# Mutating an antibody Fv against a DUF1433 domain-containing protein

The target, a DUF1433 domain-containing protein from Listeriaceae (possibly just one domain of it): MKEKENQKAEDELAELIAIEKPRIEKYFKYNFIGVNQVTVTGAEIHPTGIPHIKGYVNNDKDLYFNAAVHKDHFDGDLSIPYELEEKQKSDLSVLEIEEHEKGNKE

The starting antibody Fv: VH: QVQLVQSGAEVKKPGASVKVSCKASGYTFTDYMMHWVRQAPGQGLEWMGYIFTKFSVIKYNEKFRGKATMTSDTSASTAYMELSSLRSDDTAVYYCARVYDISPGFAYWGQGTTVTVSS VL: DIVMTQSPSTLSASVGDRVTITCKASQDISDELAWYQQKPGKAPKLLISDASTLQSGVPSRFSGSGSGTEFTLTISSLQPDDFATYFCQQFSEWPVTFGQGTKLEIK

Predicted complex (target, then binder):
Amino acid sequence: MKEKENQKAEDELAELIAIEKPRIEKYFKYNFIGVNQVTVTGAEIHPTGIPHIKGYVNNDKDLYFNAAVHKDHFDGDLSIPYELEEKQKSDLSVLEIEEHEKGNKE
Amino acid sequence: QVQLVQSGAEVKKPGASVKVSCKASGYTFTDYMMHWVRQAPGQGLEWMGYIFTKFSVIKYNEKFRGKATMTSDTSASTAYMELSSLRSDDTAVYYCARVYDISPGFAYWGQGTTVTVSS
Amino acid sequence: DIVMTQSPSTLSASVGDRVTITCKASQDISDELAWYQQKPGKAPKLLISDASTLQSGVPSRFSGSGSGTEFTLTISSLQPDDFATYFCQQFSEWPVTFGQGTKLEIK
Repeated sequence: MKEKENQKAEDELAELIAIEKPRIEKYFKYNFIGVNQVTVTGAEIHPTGIPHIKGYVNNDKDLYFNAAVHKDHFDGDLSIPYELEEKQKSDLSVLEIEEHEKGNKE
Repeated sequence: QVQLVQSGAEVKKPGASVKVSCKASGYTFTDYMMHWVRQAPGQGLEWMGYIFTKFSVIKYNEKFRGKATMTSDTSASTAYMELSSLRSDDTAVYYCARVYDISPGFAYWGQGTTVTVSS
Repeated sequence: DIVMTQSPSTLSASVGDRVTITCKASQDISDELAWYQQKPGKAPKLLISDASTLQSGVPSRFSGSGSGTEFTLTISSLQPDDFATYFCQQFSEWPVTFGQGTKLEIK
């Protein structure tokens, strides 16, 4: 089905998902009301070269997301439908959330 | 400064193959996609595909799947495109190209490699 | 595939003229459009990214506008160096595609 280079690419993108999914989950947990589950369906490279991780929340495919992985990691660049946007209460980046977590552990 | 320098012009007979190189300098080669674009004589531009070594991704325009093979040598900061089973309608200028950063558009282009396929 | 259609195919104009080139996309591409200038025997030169963002070193007489499906490139006062072929390109989805080109000629 897929060529040998496509299999290696699938493995690399799966690794990207494994690294970034926890960061996406953290972003939803801190910035959204009522998001209980994040499902990642895949990743692809946007024509600008930016990896995008796609999925949906709460087992509802209508509550989809597209997470852009700028530079090194997902840090909050998220494209979502209006229905999911209505659940958003804040927009702390993942880096900012991590700083809050660091301060709470002092 | 970002610079893309391509291999020289090639004249080939039908059925042969050709491998075009694109040597990159002035940036970290693995951090950006390298695109290939062709322009047949008197024609417009066609995107052929890209190689992105950071993620081991190669993507082809379906029109060129099976015709073009894209590879790279990261230690030499060089991308390659091989065209197989050449036909006269493969005659074109072939460019390598790179986006500026995260913005749409190819800001950096190689000088082009003319491939001529004639009996 | 997203089809990019430019108009006109050829445009004759004089130095000092204001010229406008149009590019239409077969579907909504937001602002993910670039404009290029190409002179004979040379690689294309990026003029505008994101539909309206002028690239460094490009003269301010060039401007771009539009979003969605219809885009324009404008040269406010045509200079001798501007006689060339112009292409638009969408960057919204794979495969990325170019318009067929607009040749800008001296009247």

All structures and binding effects here are predictions rather than measurements, and they may be mistaken. Numbering runs sequentially along each chain, and antibody residues are marked heavy or light.

The site centers on a turn between two target strands. Ile45 and His46 lead in, Pro47 and Thr48 form the loop, and Gly49, Ile50 and Pro51 lead out. Nearby lie a target helix bearing Lys8, Ala9, Glu12 and Leu13, and a loop bearing His70 and Lys71. At the start, the light chain gathers around His46 and Pro47, while the heavy chain covers most of the remaining turn and reaches the helix.

Each mutant is built on, and compared with, the best design so far, called the template.

## Heavy V57Y

Heavy Val57, in CDR-H2, only grazes target Ala9 and Ile45. The prediction for V57Y: a worse binder.

The mutant yields no reliable pose, so its contacts cannot be read. One possibility is that tyrosine is too large for the space between helix and strand.

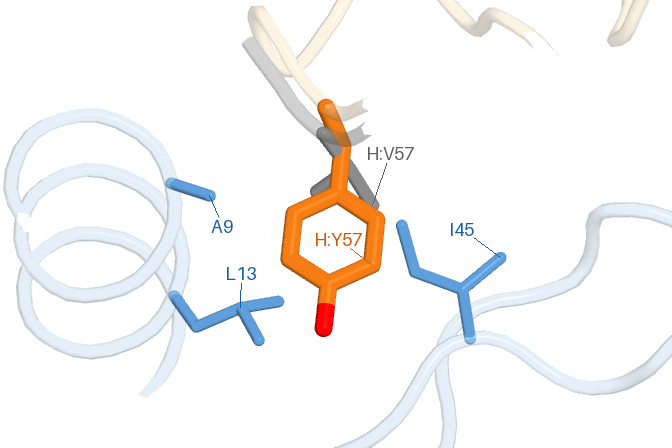
Heavy V57Y, with the old side chain in gray, the new one in orange, and target Ala9, Leu13 and Ile45 in blue. Only one of the repeated predictions is pictured each time, with dashes for its possible hydrogen bonds; the text goes by what most predictions agree on, which may be fewer bonds.

## Light F91L

Light Phe91, in CDR-L3, rests against target Pro47. If the antibody is given F91L, it is expected to bind the target worse.

The modelled complex is too uncertain to inspect. Aromatic faces pair well with proline rings, and leucine may be a poor substitute in this arrangement.

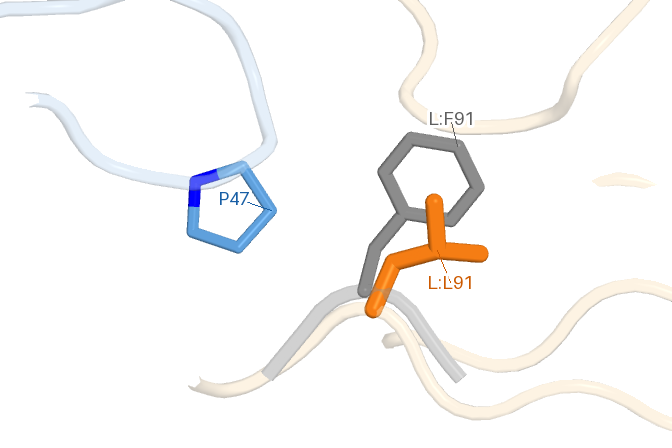
Light F91L beside target Pro47.

## Light F91I

F91I replaces the same light-chain ring at target Pro47 with a beta-branched side chain. Set against the template, this variant is predicted to be a weaker binder.

Again there is no trustworthy pose. Two aliphatic replacements now suggest that hydrophobicity alone is not enough at this contact.

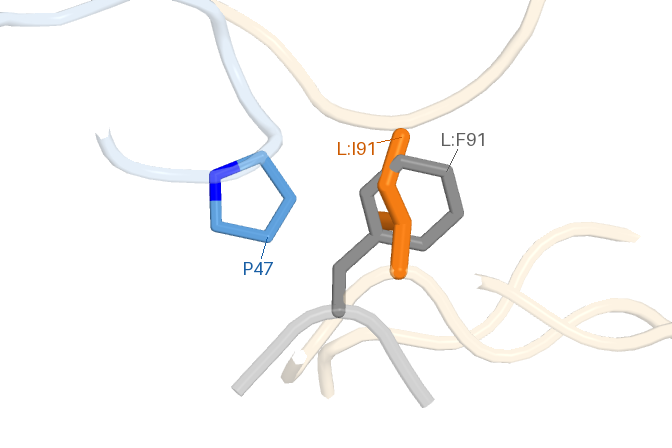
Light F91I beside target Pro47.

## Light V96M

Light Val96, also in CDR-L3, lies against target Pro47 too. Given V96M, the model expects diminished binding.

The mutant cannot be placed on the target with confidence. Methionine is longer and more flexible than valine, and it may crowd the proline.

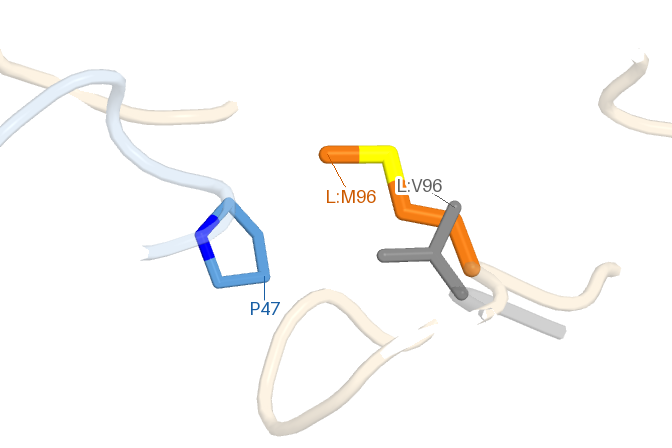
Light V96M near target Pro47.

## Heavy F55I

Heavy Phe55, in CDR-H2, contacts target Leu16, Ile45 and Pro51. For F55I, the forecast is a worse binder.

No dependable structure emerges, but isoleucine plausibly cannot span this hydrophobic patch as a phenyl ring does. The starting design remains the template.

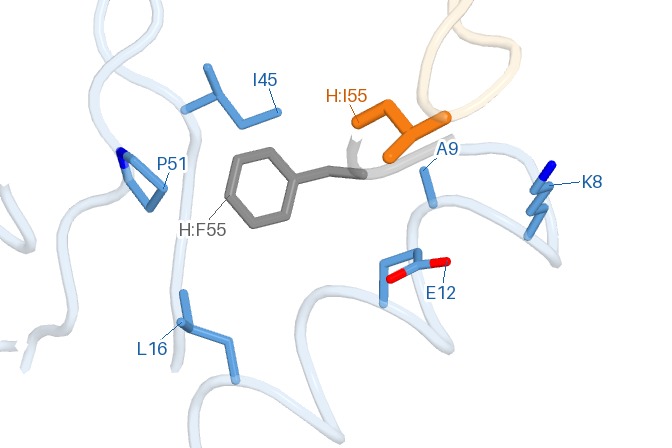
Heavy F55I among target Lys8, Ala9, Glu12, Leu16, Ile45 and Pro51.

## Light W94Y

Light Trp94, in CDR-L3, hydrogen bonds to the backbone of target Ile45 and leans on His46 and Pro47. With W94Y, the antibody is predicted to bind the target better.

Light Tyr94 keeps the backbone bond and packs against Ile45 and Pro47. The heavy chain adjusts too: its His35 gains a hydrogen bond to the target Pro47 backbone, its Val99 meets target Thr48, and its Met33 trades target Thr48 for Ile45. The smaller ring, still able to donate a hydrogen bond, may let the turn settle more snugly between the chains. W94Y is carried forward.

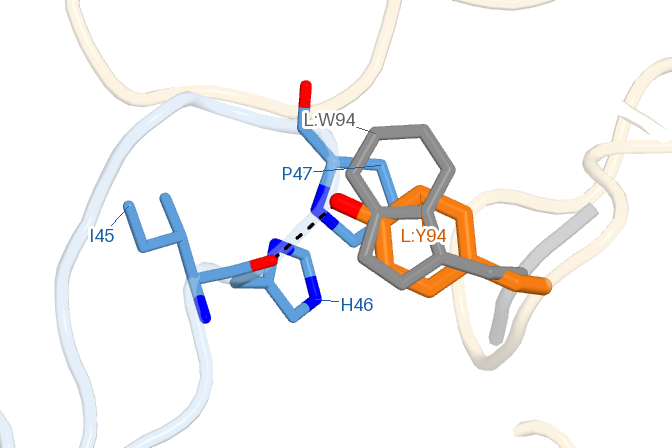
Light W94Y with target Ile45, His46 and Pro47.

## Heavy I102Y

Heavy Ile102, in CDR-H3, sits against target Ile50. The I102Y variant, set against the template, is a stronger binder in the model.

Heavy Tyr102 covers target Gly49 as well as Ile50. Glycine leaves its backbone exposed, and a broad ring probably makes better use of that flat surface. I102Y joins the template.

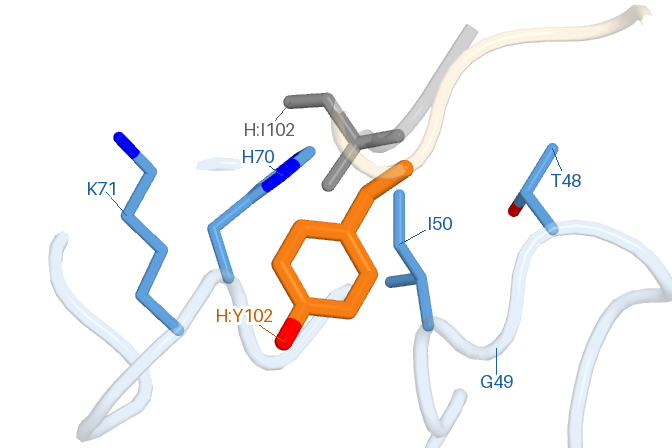
Heavy I102Y with target Thr48, Gly49, Ile50, His70 and Lys71.

## Heavy P104H

Heavy Pro104, in CDR-H3, touches target Thr48. Given P104H, binding is expected to diminish.

Heavy His104 still reaches Thr48, but light Phe91 loses the contact it now has with that residue. The larger side chain may disturb packing between the chains, or the loop may miss proline's rigidity.

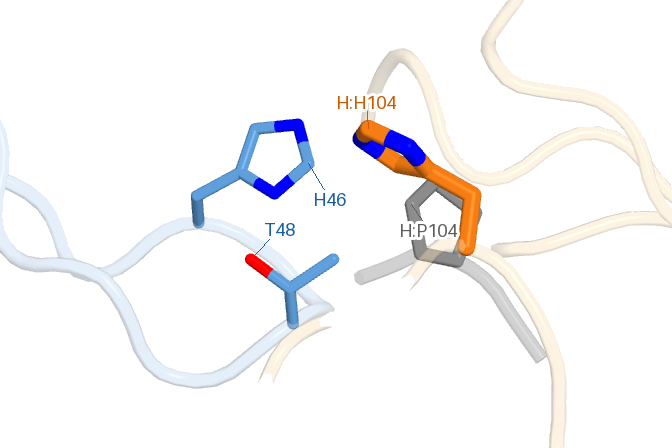
Heavy P104H near target His46 and Thr48.

## Heavy M33A

Heavy Met33, in CDR-H1, lies across target Ile45, Pro47 and Gly49. The prediction for M33A: a better binder.

Heavy Ala33 merely brushes Gly49, and the pose shifts. Heavy His35 moves its hydrogen bond from the backbone of target Pro47 to that of Thr48 and also packs there, while heavy Tyr50 gains contact with target Ile45. In exchange, heavy Tyr102 leaves target Ile50, and light Phe91 leaves target Pro47.

Methionine, for all its contacts, may have been keeping its neighbors from a better fit. M33A is carried forward.

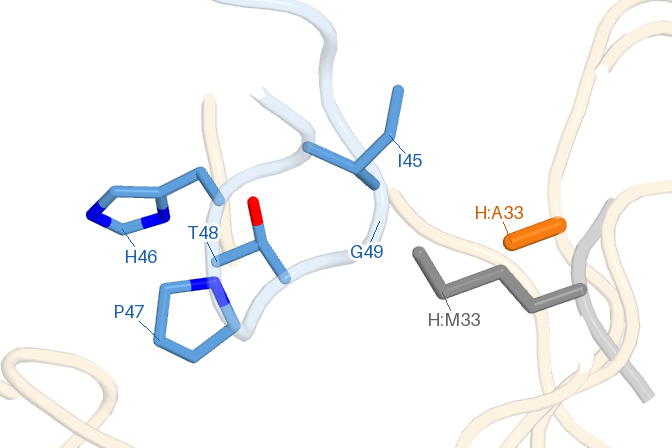
Heavy M33A with target Ile45, His46, Pro47, Thr48 and Gly49.

## Light F91L, revisited

Light Phe91 now packs against target Thr48, and its backbone hydrogen bonds to target His46. If this template is given F91L, it is expected to bind about as well as before.

Light Leu91 keeps the Thr48 contact, though not the hydrogen bond. The ring probably matters less now that it has left Pro47, which shows how a mutation's effect can depend on its background. The template keeps phenylalanine.

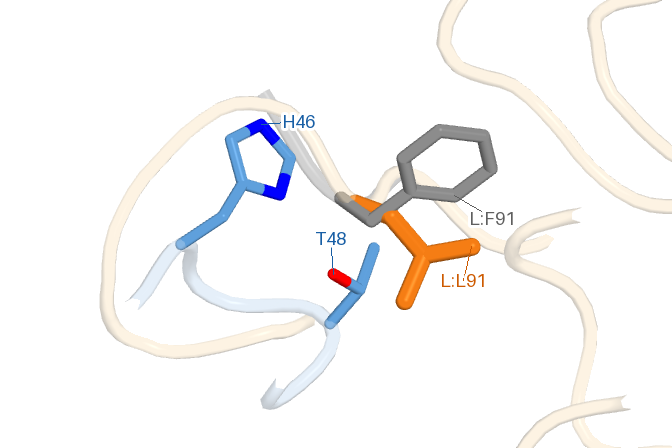
Light F91L beside target His46 and Thr48.

## Heavy S103L

Heavy Ser103, in CDR-H3, skims target Ile50 and His70. Set against the template, S103L is predicted to be a roughly equivalent binder.

Leucine makes the same glancing contacts, so its added hydrophobic surface apparently finds little to bury against. Serine stays.

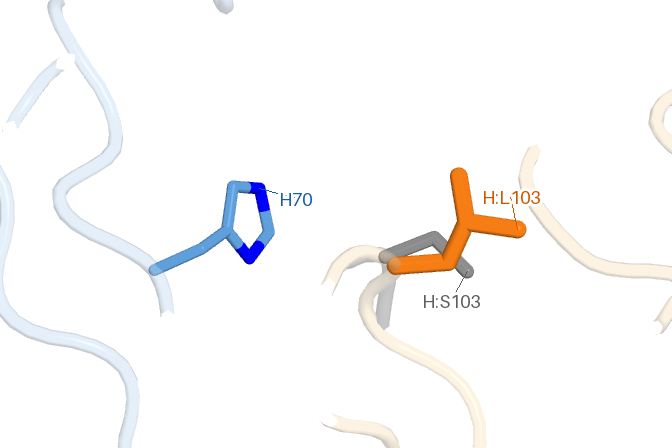
Heavy S103L near target His70.

## Heavy F55I, revisited

Heavy Phe55 now bridges target Glu12 and Leu13 on the helix and Ile45 and Pro51 on the strands. Given F55I, the model expects reduced binding.

Heavy Ile55 retains the other partners but loses Pro51. Farther away, heavy Asp101 loses its backbone hydrogen bond with target Lys71, although heavy Tyr102 gains a hydrogen bond to that lysine. Isoleucine is disfavored in both backgrounds, which suggests that the ring's reach matters.

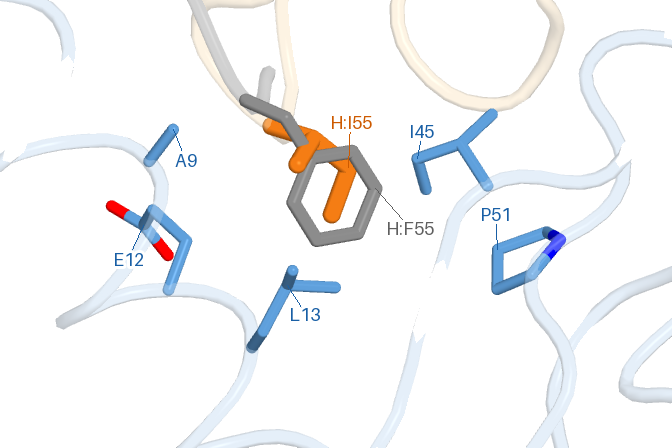
Heavy F55I among target Ala9, Glu12, Leu13, Ile45 and Pro51.

## Heavy D101R

Heavy Asp101, in CDR-H3, holds target Lys71 through a salt bridge, packing and a backbone-to-backbone hydrogen bond. The computed verdict on D101R: a worse binder.

Those interactions disappear, arginine puts a positive charge near the lysine, and heavy Tyr102 also loses its contact with Lys71. Repulsion in place of attraction is the likely cause.

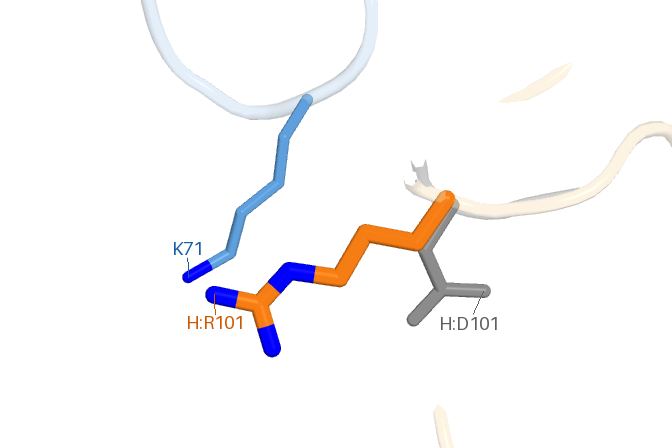
Heavy D101R beside target Lys71.

## Heavy Y50V

Heavy Tyr50, in CDR-H2, covers target Ile45 and Gly49. With Y50V, the antibody is predicted to bind the target worse.

Valine makes no lasting contact, probably because it is too short. Heavy His35 gives up target Thr48 and returns to the Pro47 backbone, and heavy Phe52 loses target Pro51. New contacts from heavy Val57 to target Ala9 and from heavy Tyr102 to target Gly49 apparently do not compensate.

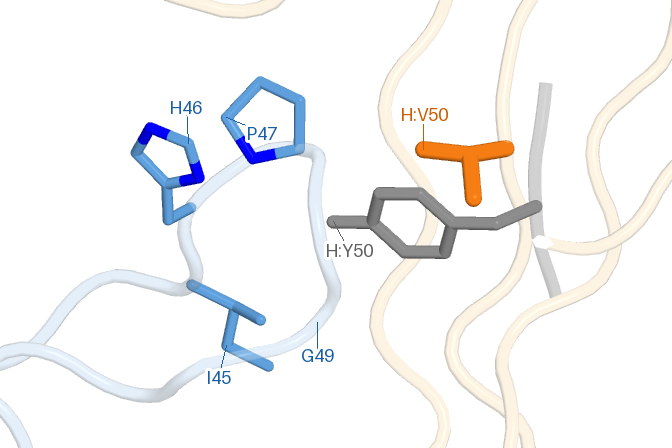
Heavy Y50V with target Ile45, His46, Pro47 and Gly49.

## Heavy T53Q

Heavy Thr53, in CDR-H2, scarcely reaches target Lys8. Compared with the template, the T53Q variant is modelled as a similar binder.

Glutamine engages Lys8 no more closely, suggesting that this position is peripheral. The template is unchanged.

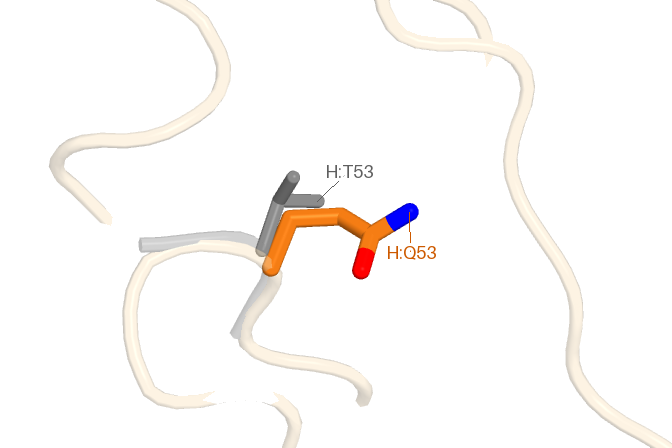
Heavy T53Q, with no target residue close enough to be drawn.

## Heavy A33T

Heavy Ala33 has only a faint contact with target Gly49. Given A33T, the model expects diminished binding.

Heavy Thr33 grazes Pro47 and Gly49, and the pose shifts, undoing the rearrangement seen with M33A. Heavy His35 returns from target Thr48 to the Pro47 backbone, and heavy Tyr50 loses target Ile45. Heavy Tyr102 regains target Ile50, and light Phe91 regains target Pro47. Since methionine and threonine both give this pattern, even modest bulk here seems to block the preferred fit.

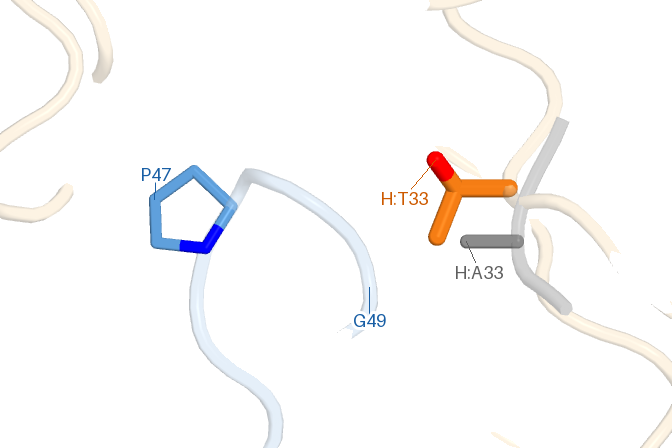
Heavy A33T near target Pro47 and Gly49.

## Light W94Y with heavy M33A/I102Y

The best design overall combines light W94Y with heavy M33A/I102Y, and it is predicted to bind far better than the starting antibody.

Its sequence: VH: QVQLVQSGAEVKKPGASVKVSCKASGYTFTDYAMHWVRQAPGQGLEWMGYIFTKFSVIKYNEKFRGKATMTSDTSASTAYMELSSLRSDDTAVYYCARVYDYSPGFAYWGQGTTVTVSS VL: DIVMTQSPSTLSASVGDRVTITCKASQDISDELAWYQQKPGKAPKLLISDASTLQSGVPSRFSGSGSGTEFTLTISSLQPDDFATYFCQQFSEYPVTFGQGTKLEIK

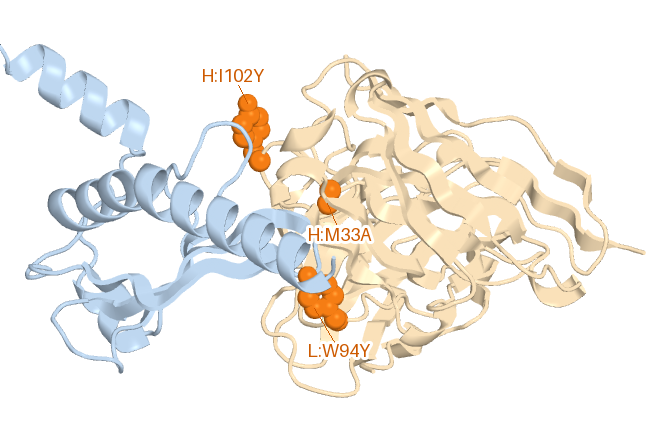
The whole final complex, with the target in pale blue, the antibody in pale orange and the side chains that differ from the start as orange spheres.

## What this target wants from a binder

The predictions favor a close fit around the target's Ile45 to Pro51 turn, with hydrogen bonds to its backbone. In the final model, light Tyr94 bonds to target Ile45 and His46, and heavy His35 bonds to target Thr48. A very small residue at heavy 33, alanine rather than threonine or methionine, appears to permit this fit. Compact light Val96 and heavy Pro104 flank the tip, and light Glu32 hydrogen bonds to target His46.

Aromatic rings are favored over the strands: heavy Tyr50, Phe52 and Phe55 surround target Ile45, with Phe55 extending to the helix. At target Lys71, the models favor acidic heavy Asp101, with heavy Tyr102 alongside. Light 91 prefers phenylalanine while it faces target Pro47, but accepts leucine in the shifted pose.

The predictions argue against bulkier residues at heavy 33, 57 and 104 or light 96, against smaller aliphatic replacements for the rings at heavy 50 and 55, and against positive charge at heavy 101. The larger side chains tried at the margins, heavy 53 and 103, bring no predicted gain.